Designing a minibinder against a Bifidobacterium iron chaperone

A tyrosine on a beta strand marked the middle of the site, with a methionine and a histidine on nearby strands and polar loops around them. The target was an iron chaperone from Bifidobacterium tsurumiense, possibly one domain of it, and the binder was a helical protein of 68 residues.

Target sequence: MTENAVDAKLIEEYIAEQPEERQAILRKVHETIDAAIGQYTATMAYGMPTYRGRRNIIHFASQKHLLGIYPGSQAIVQFAEELKPYKTSKGAIQFPFDKPIPYELIGRIAKWGYGQQS

Starting binder: NQLIQEAKALFSRFEQDPENQELYEDGMAFVDFVAMQPTITREQRERLQRWYQQFLALDRRLRRRRRR

The predicted pose of the binder on its target:
């Protein structure tokens, strides 16, 4: 098997290791990113589920109280207006689990990042 | 901590290849991720913050050179 062979299984294994109450949200995050981008290889970069096309496009991580989305600094700049309600850094977006997760926004960010690599 | 050692390795790679935009983006993401872990000590968090600021400083320097 090449490094490209461990796609959906790798991400599902990560999700299954998370607290049960988080798993539905994380599965929806994966489904959203998967649907939004084209061909990718799933990998565990730096302990995070990672969607890699020609380069790493987006990562996510389940933290104790928040979903971390790591789409690259250019994506955070591009979506700055829509991200104003959320805590961000140059490389990370924080979505608290106790608020609705904006799946549609996450999907658009992932799609934008995928389009930039081509 | 294994995450801290991985962050150190990533920063060392960035120092050796500072125009590598992918390495910059991955480093920024990883440092932010590690800083959120509940097992990180205050000293480890301060170290991560220093690396983060060094990523930012080098990127600003490269942007100035490119514009000139």
């Amino acid at each position: 098997m090449t490094e490209n062979a461990v796609d959906a299984k790798l991400i599902e294994e990560y999700i299954a290791e998370q607290p049960e109450e988080r798993q539905a949200i994380l599965r929806k995050v994966h489904e959203t990113i998967d649907a939004a981008i084209g061909q990718y290889t799933a990998t565990m970069a730096y302990g995070m589920p990672t969607y890699r096309g020609r380069r790493n496009i987006i990562h996510f991580a389940s933290q104790k109280h928040l979903l971390g989305i790591y789409p690259g600094s250019q994506a955070i700049v591009q979506f700055a207006e829509e991200l104003k309600p959320y805590k961000t850094s140059k490389g990370a977006i924080q979505f608290p689990f106790d608020k609705p997760i904006p799946y549609e926004l996450i999907g658009r960010i992932a799609k934008w990042g995928y389009g930039q690599q081509s | 901590n294994q995450l801290i050692q991985e962050a150190k390795a990533l920063f060392s790679r960035f120092e050796q290849d500072p125009e590598n935009q992918e390495l910059y983006e991955d480093g920024m993401a990883f440092v932010d991720f590690v800083a959120m872990q509940p097992t990180i000590t205050r000293e480890q968090r301060e170290r991560l913050q220093r690396w983060y600021q060094q990523f930012l400083a080098l990127d600003r320097r490269l942007r100035r050179r490119r514009r000139r």

The binder laid its second helix across that tyrosine, the target's Tyr70. All structures and binding changes here were computed by a model that predicts and assesses each interface, and none was measured. Every mutation was made in the binder, on the best design so far, called the current lead.

The first variant changed phenylalanine 30 to tyrosine and phenylalanine 33 to tyrosine. Predicted engagement of the target persisted essentially unchanged. On the second helix, ring 30 still lay against the target's Tyr46, and ring 33 against its Met48, Ala61, Gln63 and Tyr70. The added hydroxyls found no new partners, and the starting design remained the lead.

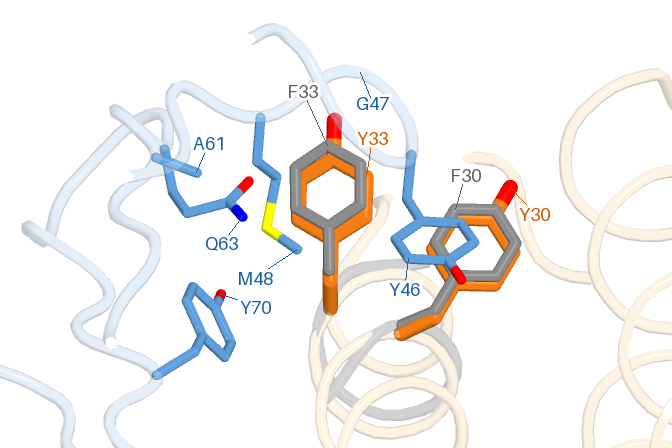
Phenylalanines 30 and 33 to tyrosine near the target's Tyr46, Met48 and Tyr70, with old side chains gray, new ones orange and target residues blue. Dashes in these pictures mark polar contacts in a single prediction; the text counts only contacts that most of the models share.

With aspartate 32 to alanine, phenylalanine 33 to serine, glutamine 37 to serine and tyrosine 52 to histidine, predicted affinity was lower than the current lead's. The model could not place this binder reliably. Besides removing a central ring, the mutations replaced side chains that had hydrogen-bonded to the target's Ser89, Gln63 and Lys90 backbone, so no single cause stood out.

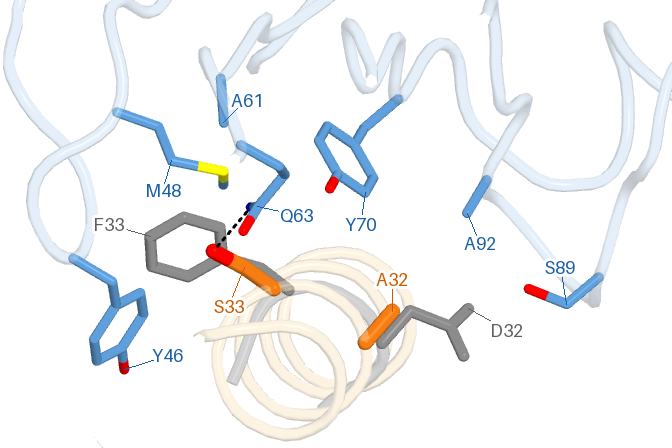
Phenylalanine 33 to serine and aspartate 32 to alanine, with the target's Met48, Tyr70 and Ser89.

For leucine 10 to isoleucine, glutamate 22 to arginine and methionine 36 to alanine, the computed call was that binding went down. No dependable pose emerged. The binder's Glu22 had formed a salt bridge with the target's Arg52 and lain against its Arg55, so an arginine there plausibly met repulsion, although the other mutations may also have cost packing.

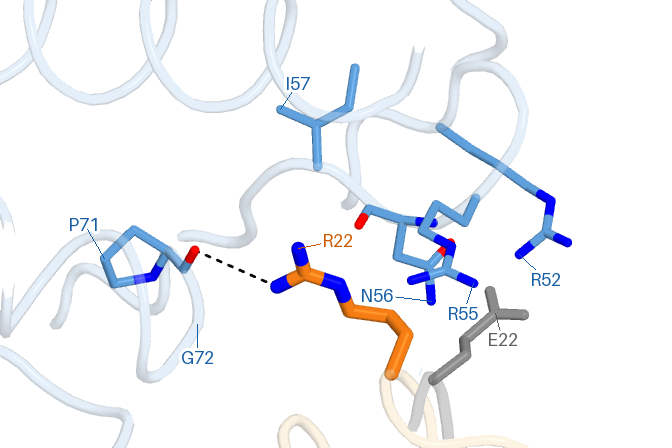
Glutamate 22 to arginine beside the target's Arg52, Arg55 and Asn56.

For the binder carrying glutamate 6 to asparagine, glutamate 25 to tyrosine and methionine 36 to leucine, predicted association was disfavored relative to the current lead. Its position on the target was uncertain. The binder's Glu25 had hydrogen-bonded to both backbone and side chain of the target's Ser73, an arrangement a bulky ring probably could not reproduce.

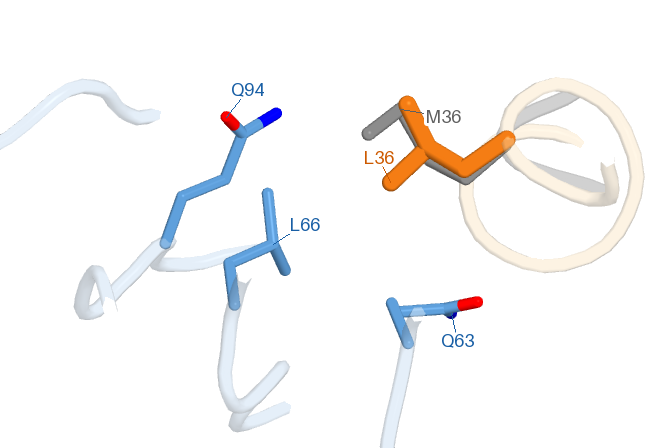
Methionine 36 to leucine near the target's Gln63, Leu66 and Gln94.

After glutamate 22 to aspartate, glutamate 25 to glutamine and glutamine 37 to methionine, modelled engagement waned. The complex could not be modelled with confidence. Even conservative mutations can matter: the shorter acid may have fallen short of the target's Arg52, the amide lacked the charge that had faced its Ser73, and methionine could not replace the hydrogen bond to its Gln63.

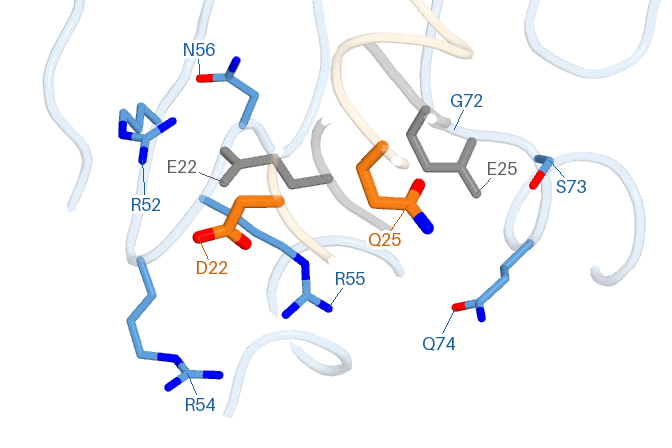
Glutamate 25 to glutamine and glutamate 22 to aspartate, with the target's Arg52 and Ser73.

Glutamate 25 to asparagine with aspartate 32 to threonine gave lower predicted affinity. Both mutations neutralized acids that had hydrogen-bonded to target serines, Ser73 and Ser89 respectively. Neutral groups generally accept hydrogen bonds less strongly, but without a trustworthy pose this explanation stayed tentative.

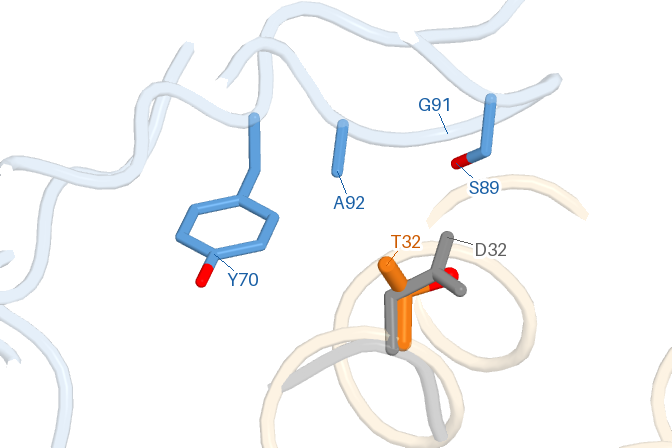
Aspartate 32 to threonine near the target's Tyr70, Ser89 and Ala92.

The call for tyrosine 24 to glutamate, alanine 29 to leucine, phenylalanine 33 to isoleucine and glutamine 37 to glutamate was a drop in predicted binding. The model settled on no clear placement. Binder positions 29 and 33 had both rested on the target's Tyr70, so reshaping them together may have spoiled the central fit. The starting design was still the lead.

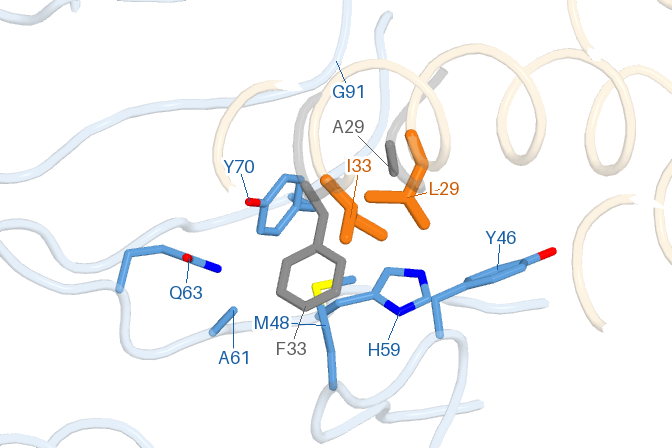
Phenylalanine 33 to isoleucine and alanine 29 to leucine, with the target's Met48, His59 and Tyr70.

With glutamate 25 to aspartate, phenylalanine 30 to tyrosine and phenylalanine 33 to tyrosine, predicted association was favored over the current lead. The tyrosines alone had been neutral, which pointed to the aspartate, at least in their company. It kept the hydrogen bonds to the target's Ser73, and the binder's Gln21 now bonded to that serine too, although Tyr33 covered only the target's Met48 and Ala61. The shorter acid perhaps seated this end of the helix better. This variant became the lead.

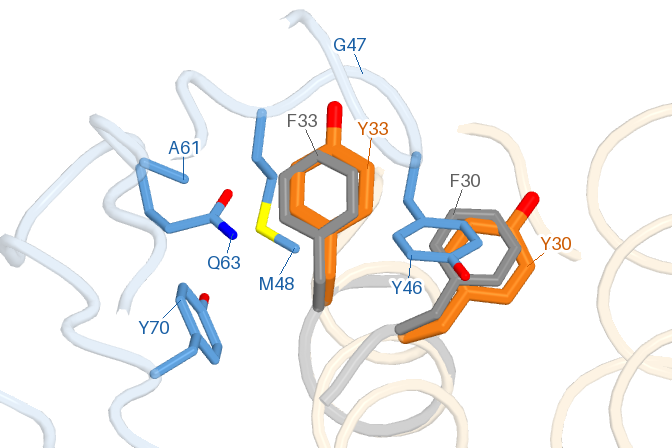
Phenylalanines 30 and 33 to tyrosine, with the target's Tyr46, Met48 and Ala61.

Following methionine 28 to valine, aspartate 32 to glutamate, methionine 36 to leucine and leucine 58 to valine, predicted engagement intensified. The longer Glu32 kept the bond to the target's Ser89 and also reached its Gly91 backbone. Meanwhile Val28 gave up packing on the target's Lys90, Leu36 kept its Gln63 but lost its Leu66, and position 58 had no stable contact. The glutamate's reach was a plausible but unisolated cause. All four mutations were carried forward.

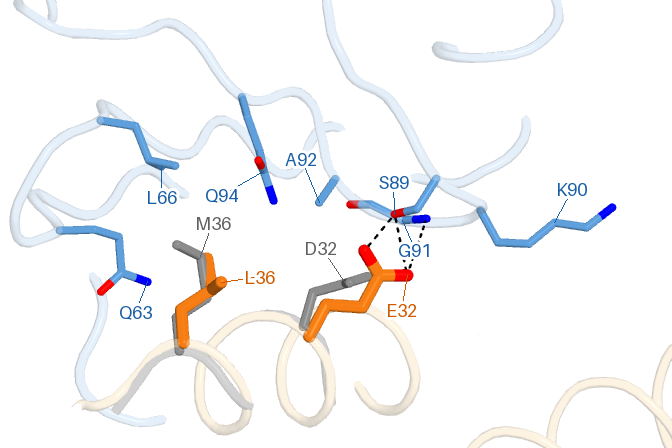
Aspartate 32 to glutamate and methionine 36 to leucine, with the target's Gln63, Ser89 and Gly91.

With glutamate 22 to tyrosine and glutamate 32 to asparagine, predicted affinity was far lower. No credible pose remained. The variant removed the acids facing the target's Arg52 and its Ser89 loop, plausibly loosening both ends of the helix at once.

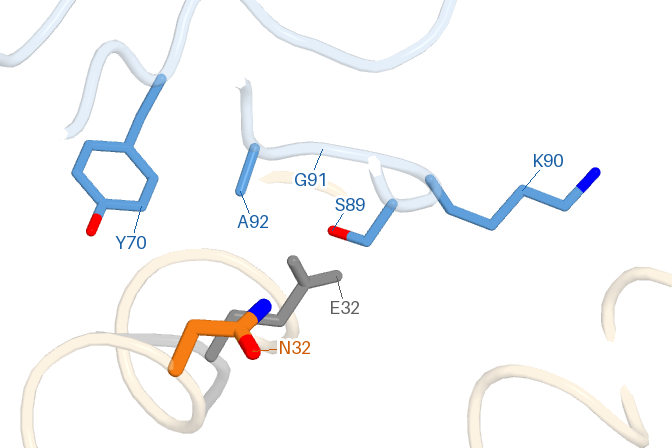
Glutamate 32 to asparagine beside the target's Ser89, Lys90 and Gly91.

For glutamate 6 to glutamine, glutamate 32 to alanine and tyrosine 52 to phenylalanine, the computed call was roughly flat binding. Ala32 lost the glutamate's hydrogen bonds, and Gln6 only grazed the target's Tyr46. However, the binder's Phe52 and Val28 now packed against the target's Lys90, perhaps compensating. An acid at 32 was therefore not indispensable. The lead stayed the same.

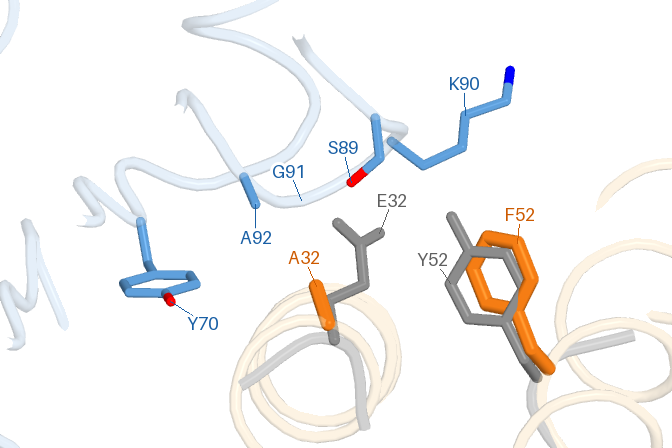
Glutamate 32 to alanine and tyrosine 52 to phenylalanine, with the target's Ser89 and Lys90.

For the binder carrying tyrosine 24 to phenylalanine, tyrosine 30 to asparagine and tyrosine 33 to leucine, modelled association was disfavored. Phe24 gained packing on the target's Lys90, and Asn30 still met its Tyr46. But where Tyr33 in the current lead spanned the target's Met48, Ala61, Gln63 and Tyr70, leucine reached only Met48, suggesting that this surface suited a broad ring.

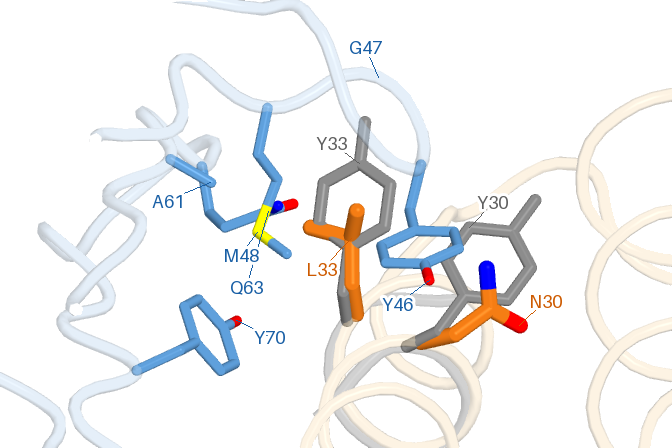
Tyrosine 33 to leucine and tyrosine 30 to asparagine, with the target's Tyr46, Met48 and Tyr70.

After leucine 10 to methionine, alanine 29 to tyrosine and tyrosine 33 to lysine, predicted engagement waned sharply. The binder had no convincing placement. A tyrosine at 29 may have crowded the target's Tyr70, while lysine at 33 would have brought a charge onto a largely nonpolar patch.

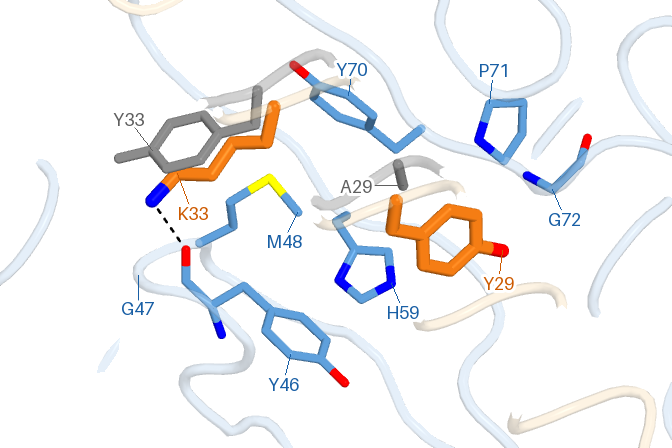
Tyrosine 33 to lysine and alanine 29 to tyrosine, with the target's Met48, His59 and Tyr70.

Aspartate 25 to serine, alanine 29 to isoleucine and leucine 56 to glutamate together gave lower predicted affinity. Ile29 added the target's His59 to its contact with Tyr70, and Glu56, on the third helix, formed a salt bridge with the target's Lys90. Ser25, however, lost its hold on the target's Gly72 and Ser73, a loss that may have outweighed those new contacts.

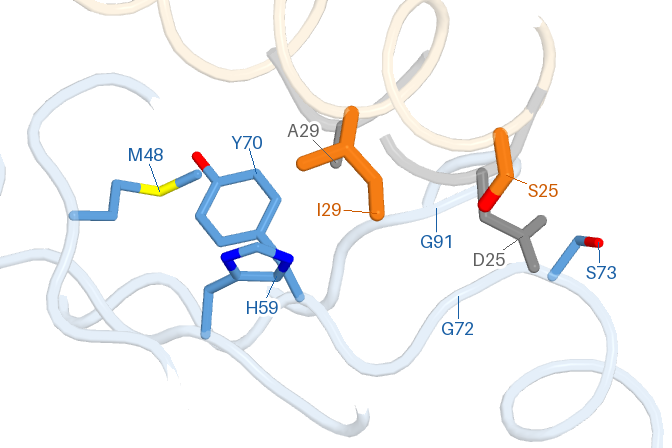
Alanine 29 to isoleucine and aspartate 25 to serine, with the target's His59, Tyr70 and Ser73.

The call for glutamate 6 to arginine with alanine 29 to isoleucine was a large rise in predicted binding. With Asp25 retained, Ile29 packed against the target's His59, Tyr70 and Gly91, apparently filling space that alanine had left empty. Arg6, on the first helix, lay against the target's Tyr46 as glutamate had, while the binder's Asp26 lost contact with that ring. The contacts pointed to isoleucine, though arginine could have contributed. This variant became the lead.

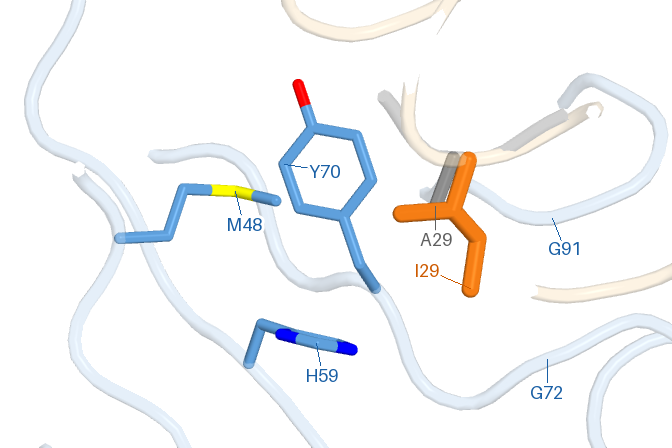
Alanine 29 to isoleucine among the target's His59, Tyr70 and Gly91.

With leucine 10 to valine, glutamate 32 to asparagine, leucine 36 to glutamine and tyrosine 52 to glutamate, predicted association was strongly disfavored. Gln36 gained hydrogen bonds to the target's Gln63 and Tyr70. But Asn32 kept only the bond to the target's Ser89, losing the backbone of its Lys90, Gly91 and Ala92, and the binder's Arg6, Tyr24 and Asp25 lost packing. Since alanine at 32 had been tolerated in other company, the lost bonds alone probably did not explain the fall.

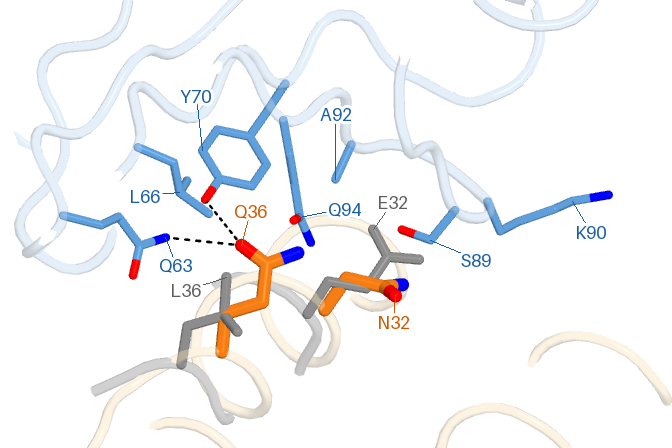
Glutamate 32 to asparagine and leucine 36 to glutamine, with the target's Gln63, Tyr70 and Ser89.

The best design overall was the variant that added Arg6 and Ile29 to the earlier accepted mutations. Its interface was modelled with confidence, and it was predicted to bind far better than the start.

Final binder: NQLIQRAKALFSRFEQDPENQELYDDGVIYVEYVALQPTITREQRERLQRWYQQFLAVDRRLRRRRRR

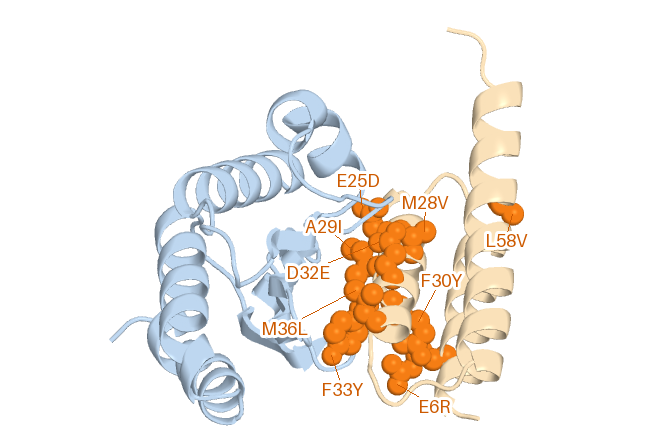
The whole final complex, with the target pale blue, the binder pale orange and side chains that differ from the start as orange spheres.

The predictions favored a helix with a nonpolar center and acidic flanks. In the center, they favored binder Ile29 against the target's His59 and Tyr70, and phenylalanine or tyrosine at 33 over its Met48 and Ala61. On one flank, they favored Glu22 paired with the target's Arg52 and Asp25 bonded to its Ser73. On the other, Glu32 suited the target loop from Ser89 to Ala92, though alanine was tolerated alongside added packing on Lys90. The binder's Arg6 and Tyr30 covered the target's Tyr46.

The predictions disfavored variants that replaced Glu22, removed the charge at 25, placed leucine or tyrosine at 29, put asparagine at 32 or gave up the ring at 33. Because these mutations always came with others, each was a caution rather than an isolated effect.